The target is a rhodanese from Bacteriovoracales, possibly just one domain of it.

Target sequence: MHKVSSKEIAKDLAQGKIILIDVREKDEIQAGMIKDAHWFALSKFKANPSWKEEFKKLTKGKEILLYCRSGARSGRVKEILEKEGISAKNIGGYMHLKDQLPTTK

Starting minibinder sequence: SRERRERRRKRRARREFRRLIRESKRLLKRVKNPAAYKKHHRLYEDMRYNLKNAAAVDARQLEALVAGARQQVRDLRRAAAQ

Backbone model:
Amino acid sequence: MHKVSSKEIAKDLAQGKIILIDVREKDEIQAGMIKDAHWFALSKFKANPSWKEEFKKLTKGKEILLYCRSGARSGRVKEILEKEGISAKNIGGYMHLKDQLPTTK
Amino acid sequence: SRERRERRRKRRARREFRRLIRESKRLLKRVKNPAAYKKHHRLYEDMRYNLKNAAAVDARQLEALVAGARQQVRDLRRAAAQ
């Protein structure tokens, strides 16, 4: 699990260097997400082969940081992306990150 | 030493995690509400993945995961008892 600083994330977001991806399901994001994160649920990776086109468009030119509830599902998404030649970092779970980063609901 | 203490903490945490996973598997069989089943099955799969990958986190992180799992099992007990 990749450890990150909240200062570094905020700087890299402002500079357009990174994209934060929340891979939780719809029922989980209703209580909040990390501010400026993009929702792309784990289930989208399984449901439709067109996920590659949508995901590549969303993430073009940016370092990909993944989070979920506890880090488990974002670890699984990282594995999926690596099989497709896409580099990404698992930064853990919303339950921890929400104490370090701004959130929105 | 700090390293010995770290290893002991992780061993205890893994033991508890395994117990919670076994209880979750058992309780899932009793959940009648389809939405509750789907939610708790997802959380159960998360626990299994996190235990499998426990070497990648330190003792504090693993203990935090176990604490979250305790709460998840409490919620699952309620869902199973409905």

All structures and binding outcomes here are computed predictions, not experimental measurements.

## Trial 1

Problem: The starting design is the first template, meaning the best design so far. Its G68, in helix 3, has no steady target contact. What is the predicted verdict on G68T?

Solution: Beneficial, and the variant becomes the template. T68 grazes target R69, and binder Q72 now packs against that arginine. Threonine may also stiffen the helix relative to flexible glycine.

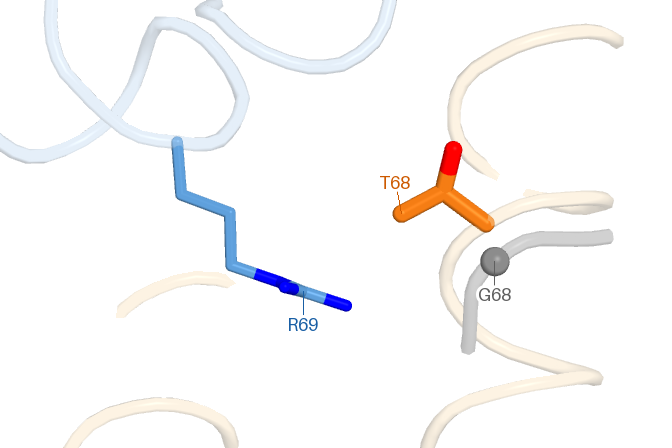
G68T beside target R69, with the old side chain in gray, the new in orange and target residues in blue. Here and below, any dashes link polar atoms that lie close in one sampled model; the text counts only contacts that most of the models share.

## Trial 2

Problem: Binder M47, in helix 2, makes no lasting target contact. Should I expect M47D to leave binding intact, or change it?

Solution: Expect a change for the better; this is the new template. D47 forms a salt bridge with target R69, which probably outweighs the contacts lost by binder R42 and Y49. Binder K39 also settles against target D27.

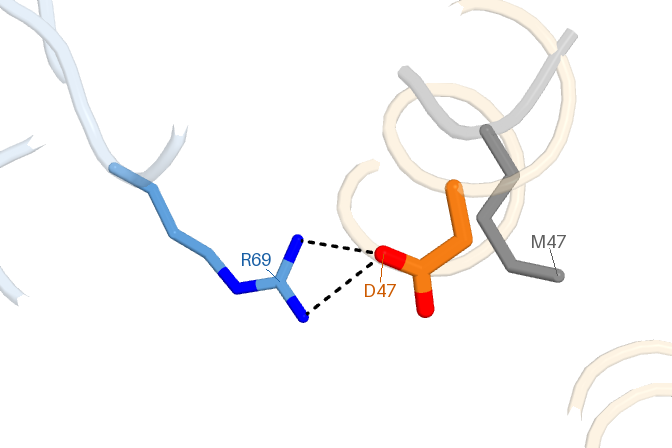
M47D with target R69.

## Trial 3

Problem: Binder D46, in helix 2, forms salt bridges with target R69 and R73 and packs against A72 and R73. Is D46E predicted to strengthen or weaken binding?

Solution: It is predicted to weaken it. E46 keeps the salt bridges and hydrogen-bonds to target S70, but its packing is lost, as is that of binder R42 on target R73. The longer side chain apparently fits less snugly.

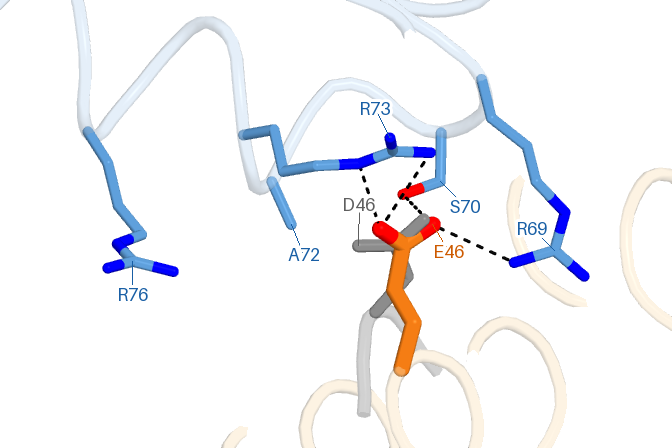
D46E among target R69, S70, A72, R73 and R76.

## Trial 4

Problem: Binder K39, in helix 2, rests against target D27. True or false: K39Q would outperform the template in predicted binding.

Solution: False, it would underperform. Q39 only brushes target D27. Removing a positive charge near this acid may cost more than contacts gained elsewhere repay.

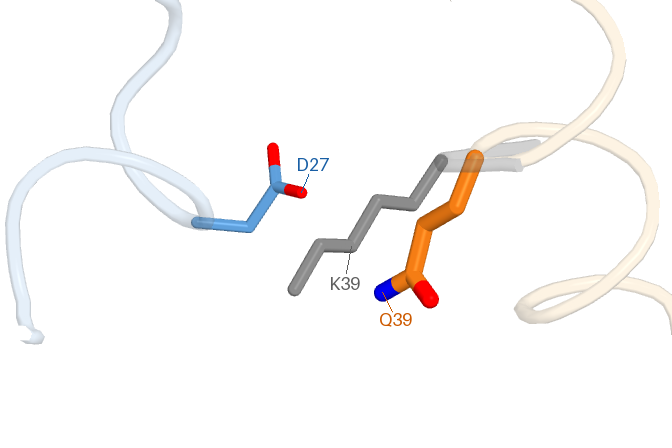
K39Q with target D27.

## Trial 5

Problem: Binder Q71, in helix 3, lightly touches target M95. What is the predicted verdict on Q71W?

Solution: Detrimental. W71 finds no steady contact, and binder K39 and R42 stop packing on target D27 and E25, respectively, though other contacts form. The bulky ring may shift the binder without finding a pocket.

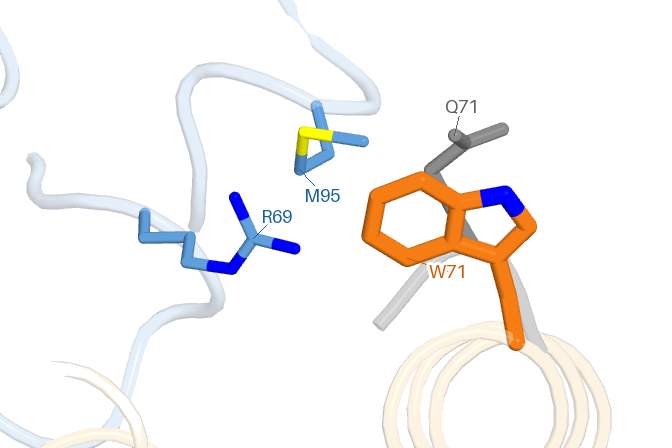
Q71W near target R69 and M95.

## Trial 6

Problem: Binder Q61, in helix 3, grazes target M1 and K3. Should I expect Q61D to leave binding intact, or change it?

Solution: Expect a large change for the worse, even though D61 gains a salt bridge with target K3. The contacts do not readily explain this, but aspartate's poor helix-forming tendency may contribute.

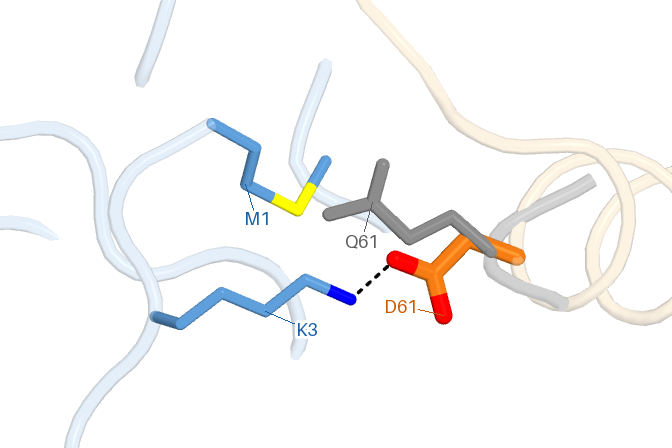
Q61D with target M1 and K3.

## Trial 7

Problem: Binder T68 sits in light contact with target R69, S70 and M95. Is T68N predicted to strengthen or weaken binding?

Solution: It is predicted to weaken it. N68 hydrogen-bonds to target R69 and packs on M95, while binder K39 leaves target D27. Threonine's compact, branched shape may suit this spot better than an amide.

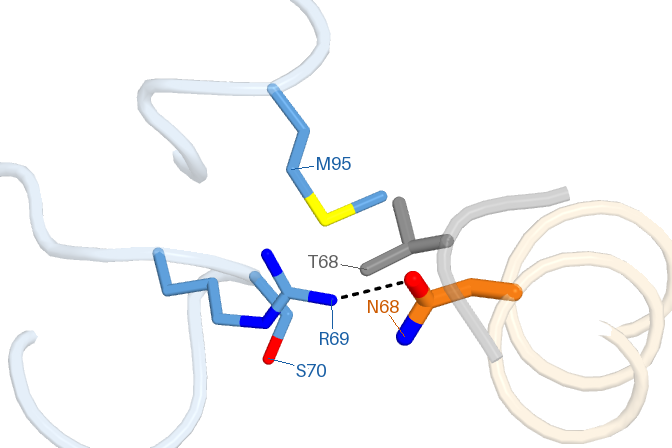
T68N with target R69, S70 and M95.

## Trial 8

Problem: Binder D58, in a loop, forms a salt bridge with target K3. True or false: D58E would outperform the template in predicted binding.

Solution: False, it would fall far short. E58 hardly reaches target K3, and the salt bridge disappears. The charge is unchanged, so length or loop geometry probably matters.

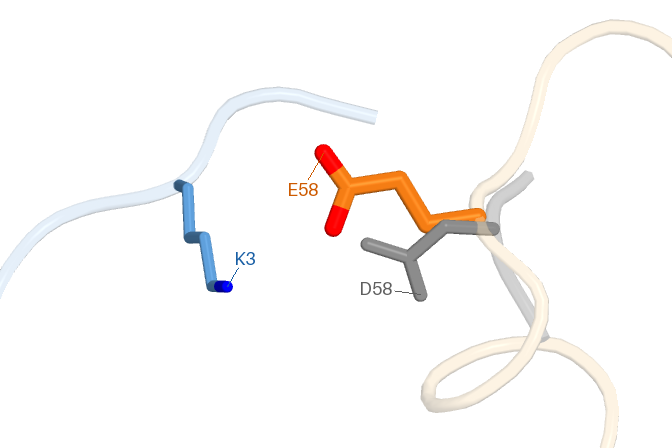
D58E with target K3.

## Trial 9

Problem: Binder Q61 has only glancing contact with target M1 and K3. What is the predicted verdict on Q61A?

Solution: Detrimental. A61 has no steady target contact. Alanine favors helices, so this loss and the one with aspartate together suggest that glutamine's longer, neutral side chain is useful.

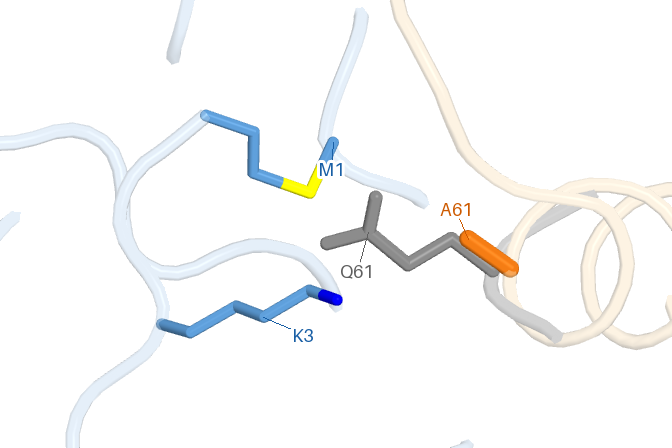
Q61A near target M1 and K3.

## Trial 10

Problem: In binder helix 2, R42 forms salt bridges with target D27 and E28 and packs on E25 and R73. Binder L43 lies against target R69, and binder D46 bridges target R69 and R73. Should I expect R42K, L43W and D46V together to leave binding intact, or change it?

Solution: Expect a large change for the worse. The variant cannot be placed reliably, so its contacts are unknown. Losing the acid at 46 is a plausible cause, but the mutations cannot be judged separately.

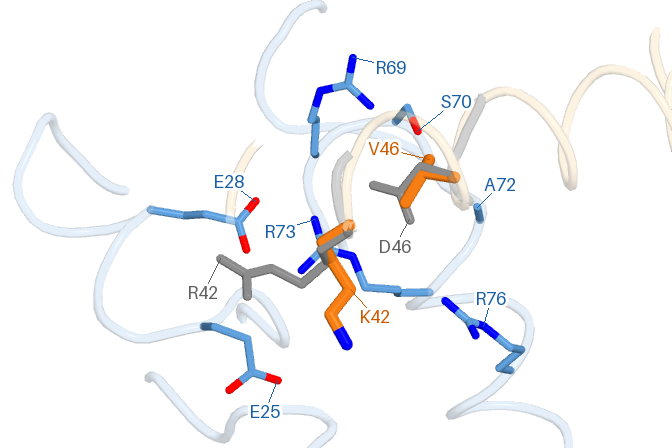
R42K and D46V, overlaid on the template's pose, with target E25, E28, R69, S70, A72, R73 and R76.

## Trial 11

Problem: Binder L43 and Y49, in helix 2, and L65, in helix 3, pack against target R69, A72 and S70, respectively. Is the L43R, Y49E, L65K variant predicted to strengthen or weaken binding?

Solution: It is predicted to weaken it greatly, and no trustworthy binding mode emerges. Putting charges at these packing positions may be costly, though no single mutation can be blamed.

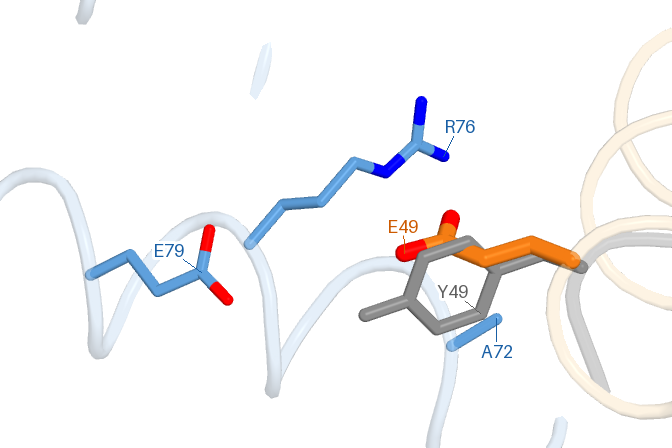
Y49E, overlaid on the template's pose, with target A72, R76 and E79.

## Trial 12

Problem: Binder R42 pairs with target D27 and E28, binder N50 in helix 2 hydrogen-bonds to target S70, and binder Q61 skims target M1 and K3. True or false: R42N, N50T and Q61W together would outperform the template in predicted binding.

Solution: False, the variant would do far worse, and its placement is uncertain. Asparagine cannot supply arginine's salt bridges, but the other mutations may share responsibility.

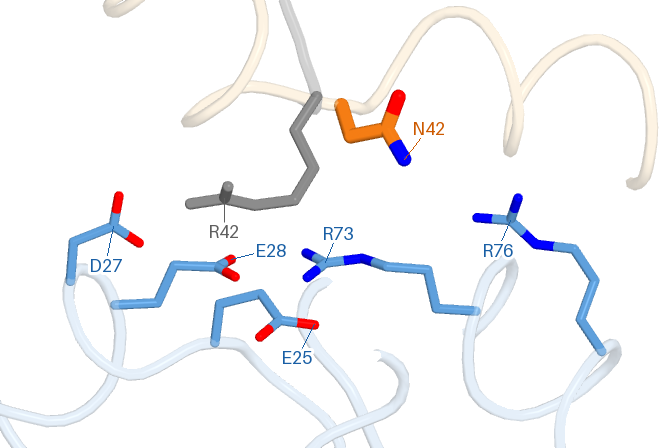
R42N, overlaid on the template's pose, with target E25, D27, E28, R73 and R76.

## Trial 13

Problem: Binder R42 engages target E25, D27 and E28 while lying close to the like-charged target R73. What is the predicted verdict on R42Y alone?

Solution: Strongly detrimental, with no dependable pose. This acidic patch probably needs arginine's charge and reach, despite any repulsion from target R73.

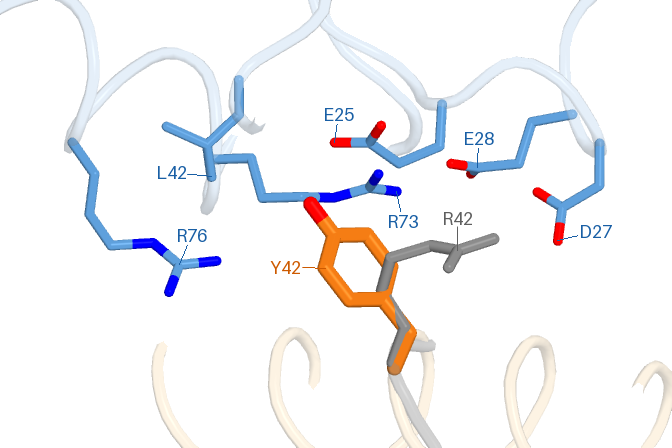
R42Y, overlaid on the template's pose, with target E25, D27, E28, L42, R73 and R76.

## Trial 14

Problem: Binder Y49 packs against target A72. Should I expect Y49W to leave binding intact, or change it?

Solution: Expect a change for the worse. W49 spreads across target A72, G75 and R76, while binder K39 loses target D27. The broader packing brings no benefit, and the contacts leave the reason unclear.

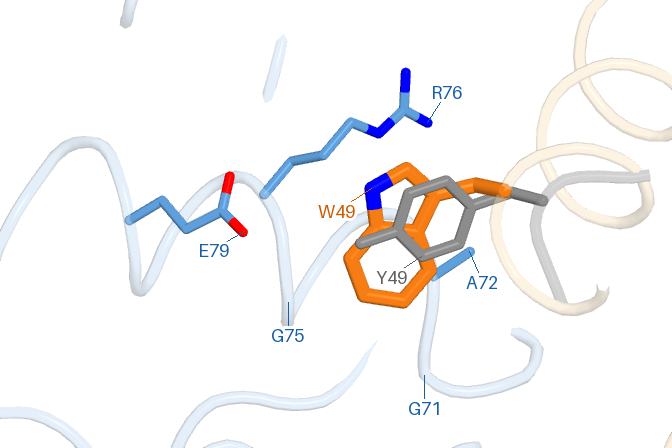
Y49W with target G71, A72, G75, R76 and E79.

## Trial 15

Problem: Binder V57, in a loop, and A64, in helix 3, have no steady target contacts. Binder Q72, also in helix 3, just touches target R69. Is the V57K, A64E, Q72S variant predicted to strengthen or weaken binding?

Solution: It is predicted to strengthen it, and becomes the template. E64 packs against and hydrogen-bonds to target H96, S72 hydrogen-bonds to target R69, and K57 makes no steady contact. The new polar contacts may explain the gain, but no mutation is tested alone.

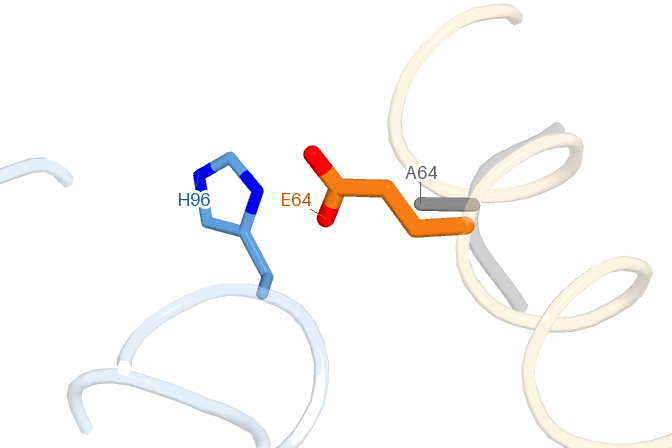
A64E with target H96.

## Trial 16

Problem: Binder R2, in helix 1, has no steady target contact. True or false: R2A would outperform the template in predicted binding.

Solution: False, the two would roughly tie, so the template stays. A2 makes no contact either, as expected away from the interface.

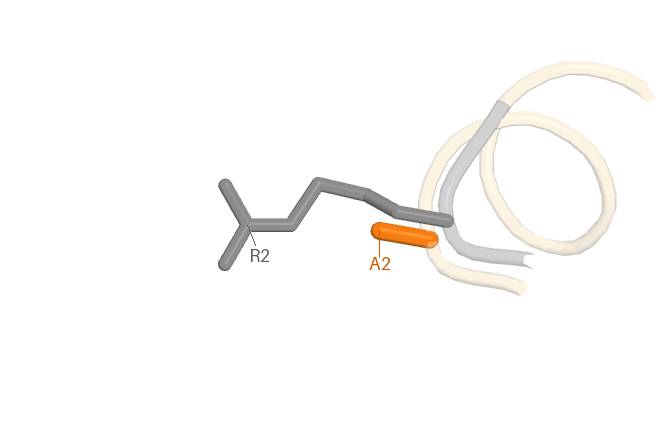
R2A, with no target residue close enough to draw.

## Trial 17

Problem: Binder H40, in helix 2, makes no lasting target contact. What is the predicted verdict on H40F?

Solution: Detrimental. F40 also stays off the target, yet binder L43 loses its backbone hydrogen bond to target R69, and binder D46 loses its salt bridge there. Other contacts form, suggesting that helix 2 shifts.

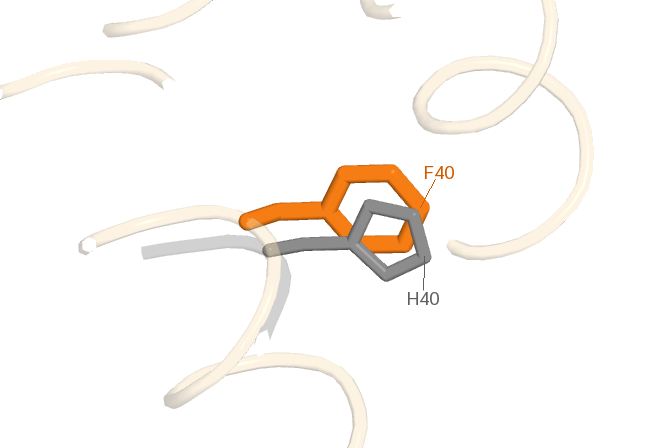
H40F, with no target residue close enough to draw.

## Trial 18

Problem: Binder E3, in helix 1, does not steadily touch the target. Should I expect E3A to leave binding intact, or change it?

Solution: Expect it to stay about intact, and the template is kept. A3 likewise makes no contact, so the charge here seems dispensable.

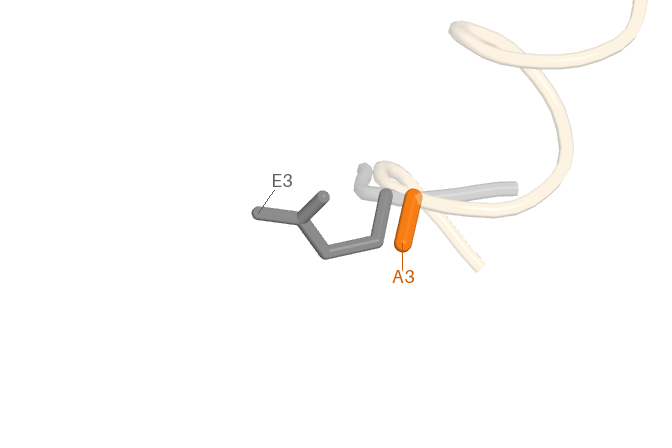
E3A, with no target residue close enough to draw.

## Trial 19

Problem: Binder T68 now packs against target R69. Is the reversion T68G predicted to strengthen or weaken binding?

Solution: It is predicted to weaken it greatly. G68 has no steady contact, and binder S72 and the backbone of binder L43 lose their hydrogen bonds to target R69. Threonine probably helps hold that arginine among its partners.

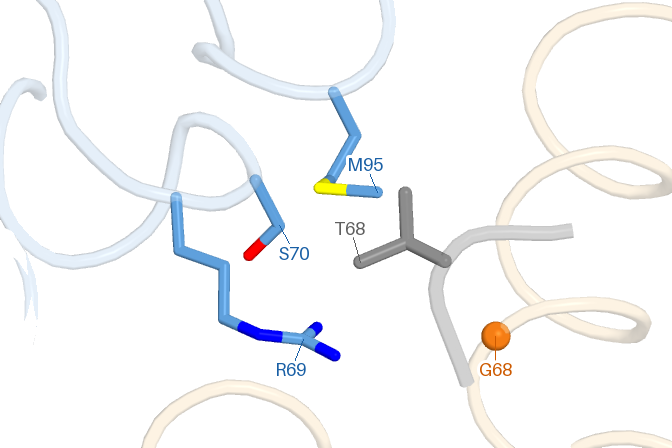
T68G with target R69, S70 and M95.

## The best design

The best design comes from trial 15 and carries M47D, V57K, A64E, T68 in place of G68, and Q72S. It is predicted to bind far better than the start, with a confidently modelled interface.

Final sequence: SRERRERRRKRRARREFRRLIRESKRLLKRVKNPAAYKKHHRLYEDDRYNLKNAAAKDARQLEELVATARQSVRDLRRAAAQ

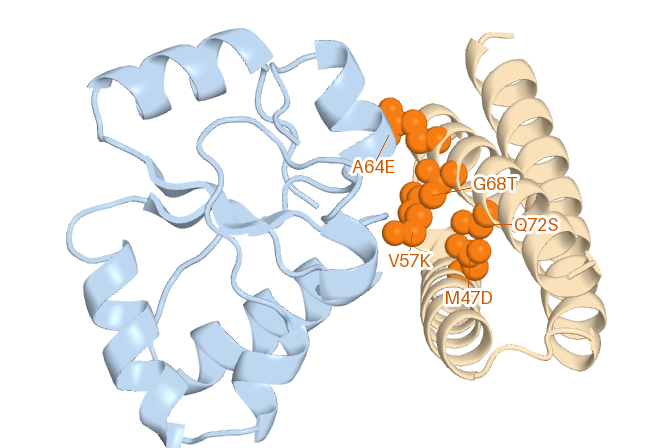
The final complex, with the target in pale blue, the binder in pale orange and side chains changed from the start as orange spheres.

## What this target wants

The predictions favor an interface carried by binder helices 2 and 3 and centered on target R69. Around that arginine, they favor short acids at binder 46 and 47, leucine packing at 43 and threonine at 68. Binder D46 also holds target R73. The target's acidic E25, D27 and E28 call for arginine at binder 42, supported by lysine at 39.

At the edges, the predictions favor binder Y49 against target A72, aspartate at 58, and glutamine at 61 and 71. Binder N50, E64 and S72 hydrogen-bond to target S70, H96 and R69, respectively, though their individual value is untested. Binder positions 2 and 3 tolerate alanine.

The predictions argue against lengthening the acids at binder 46 or 58, placing glycine or asparagine at 68, shortening Q61, or substituting aromatic bulk at 40, 42, 49 or 71. An added contact alone does not ensure better predicted binding.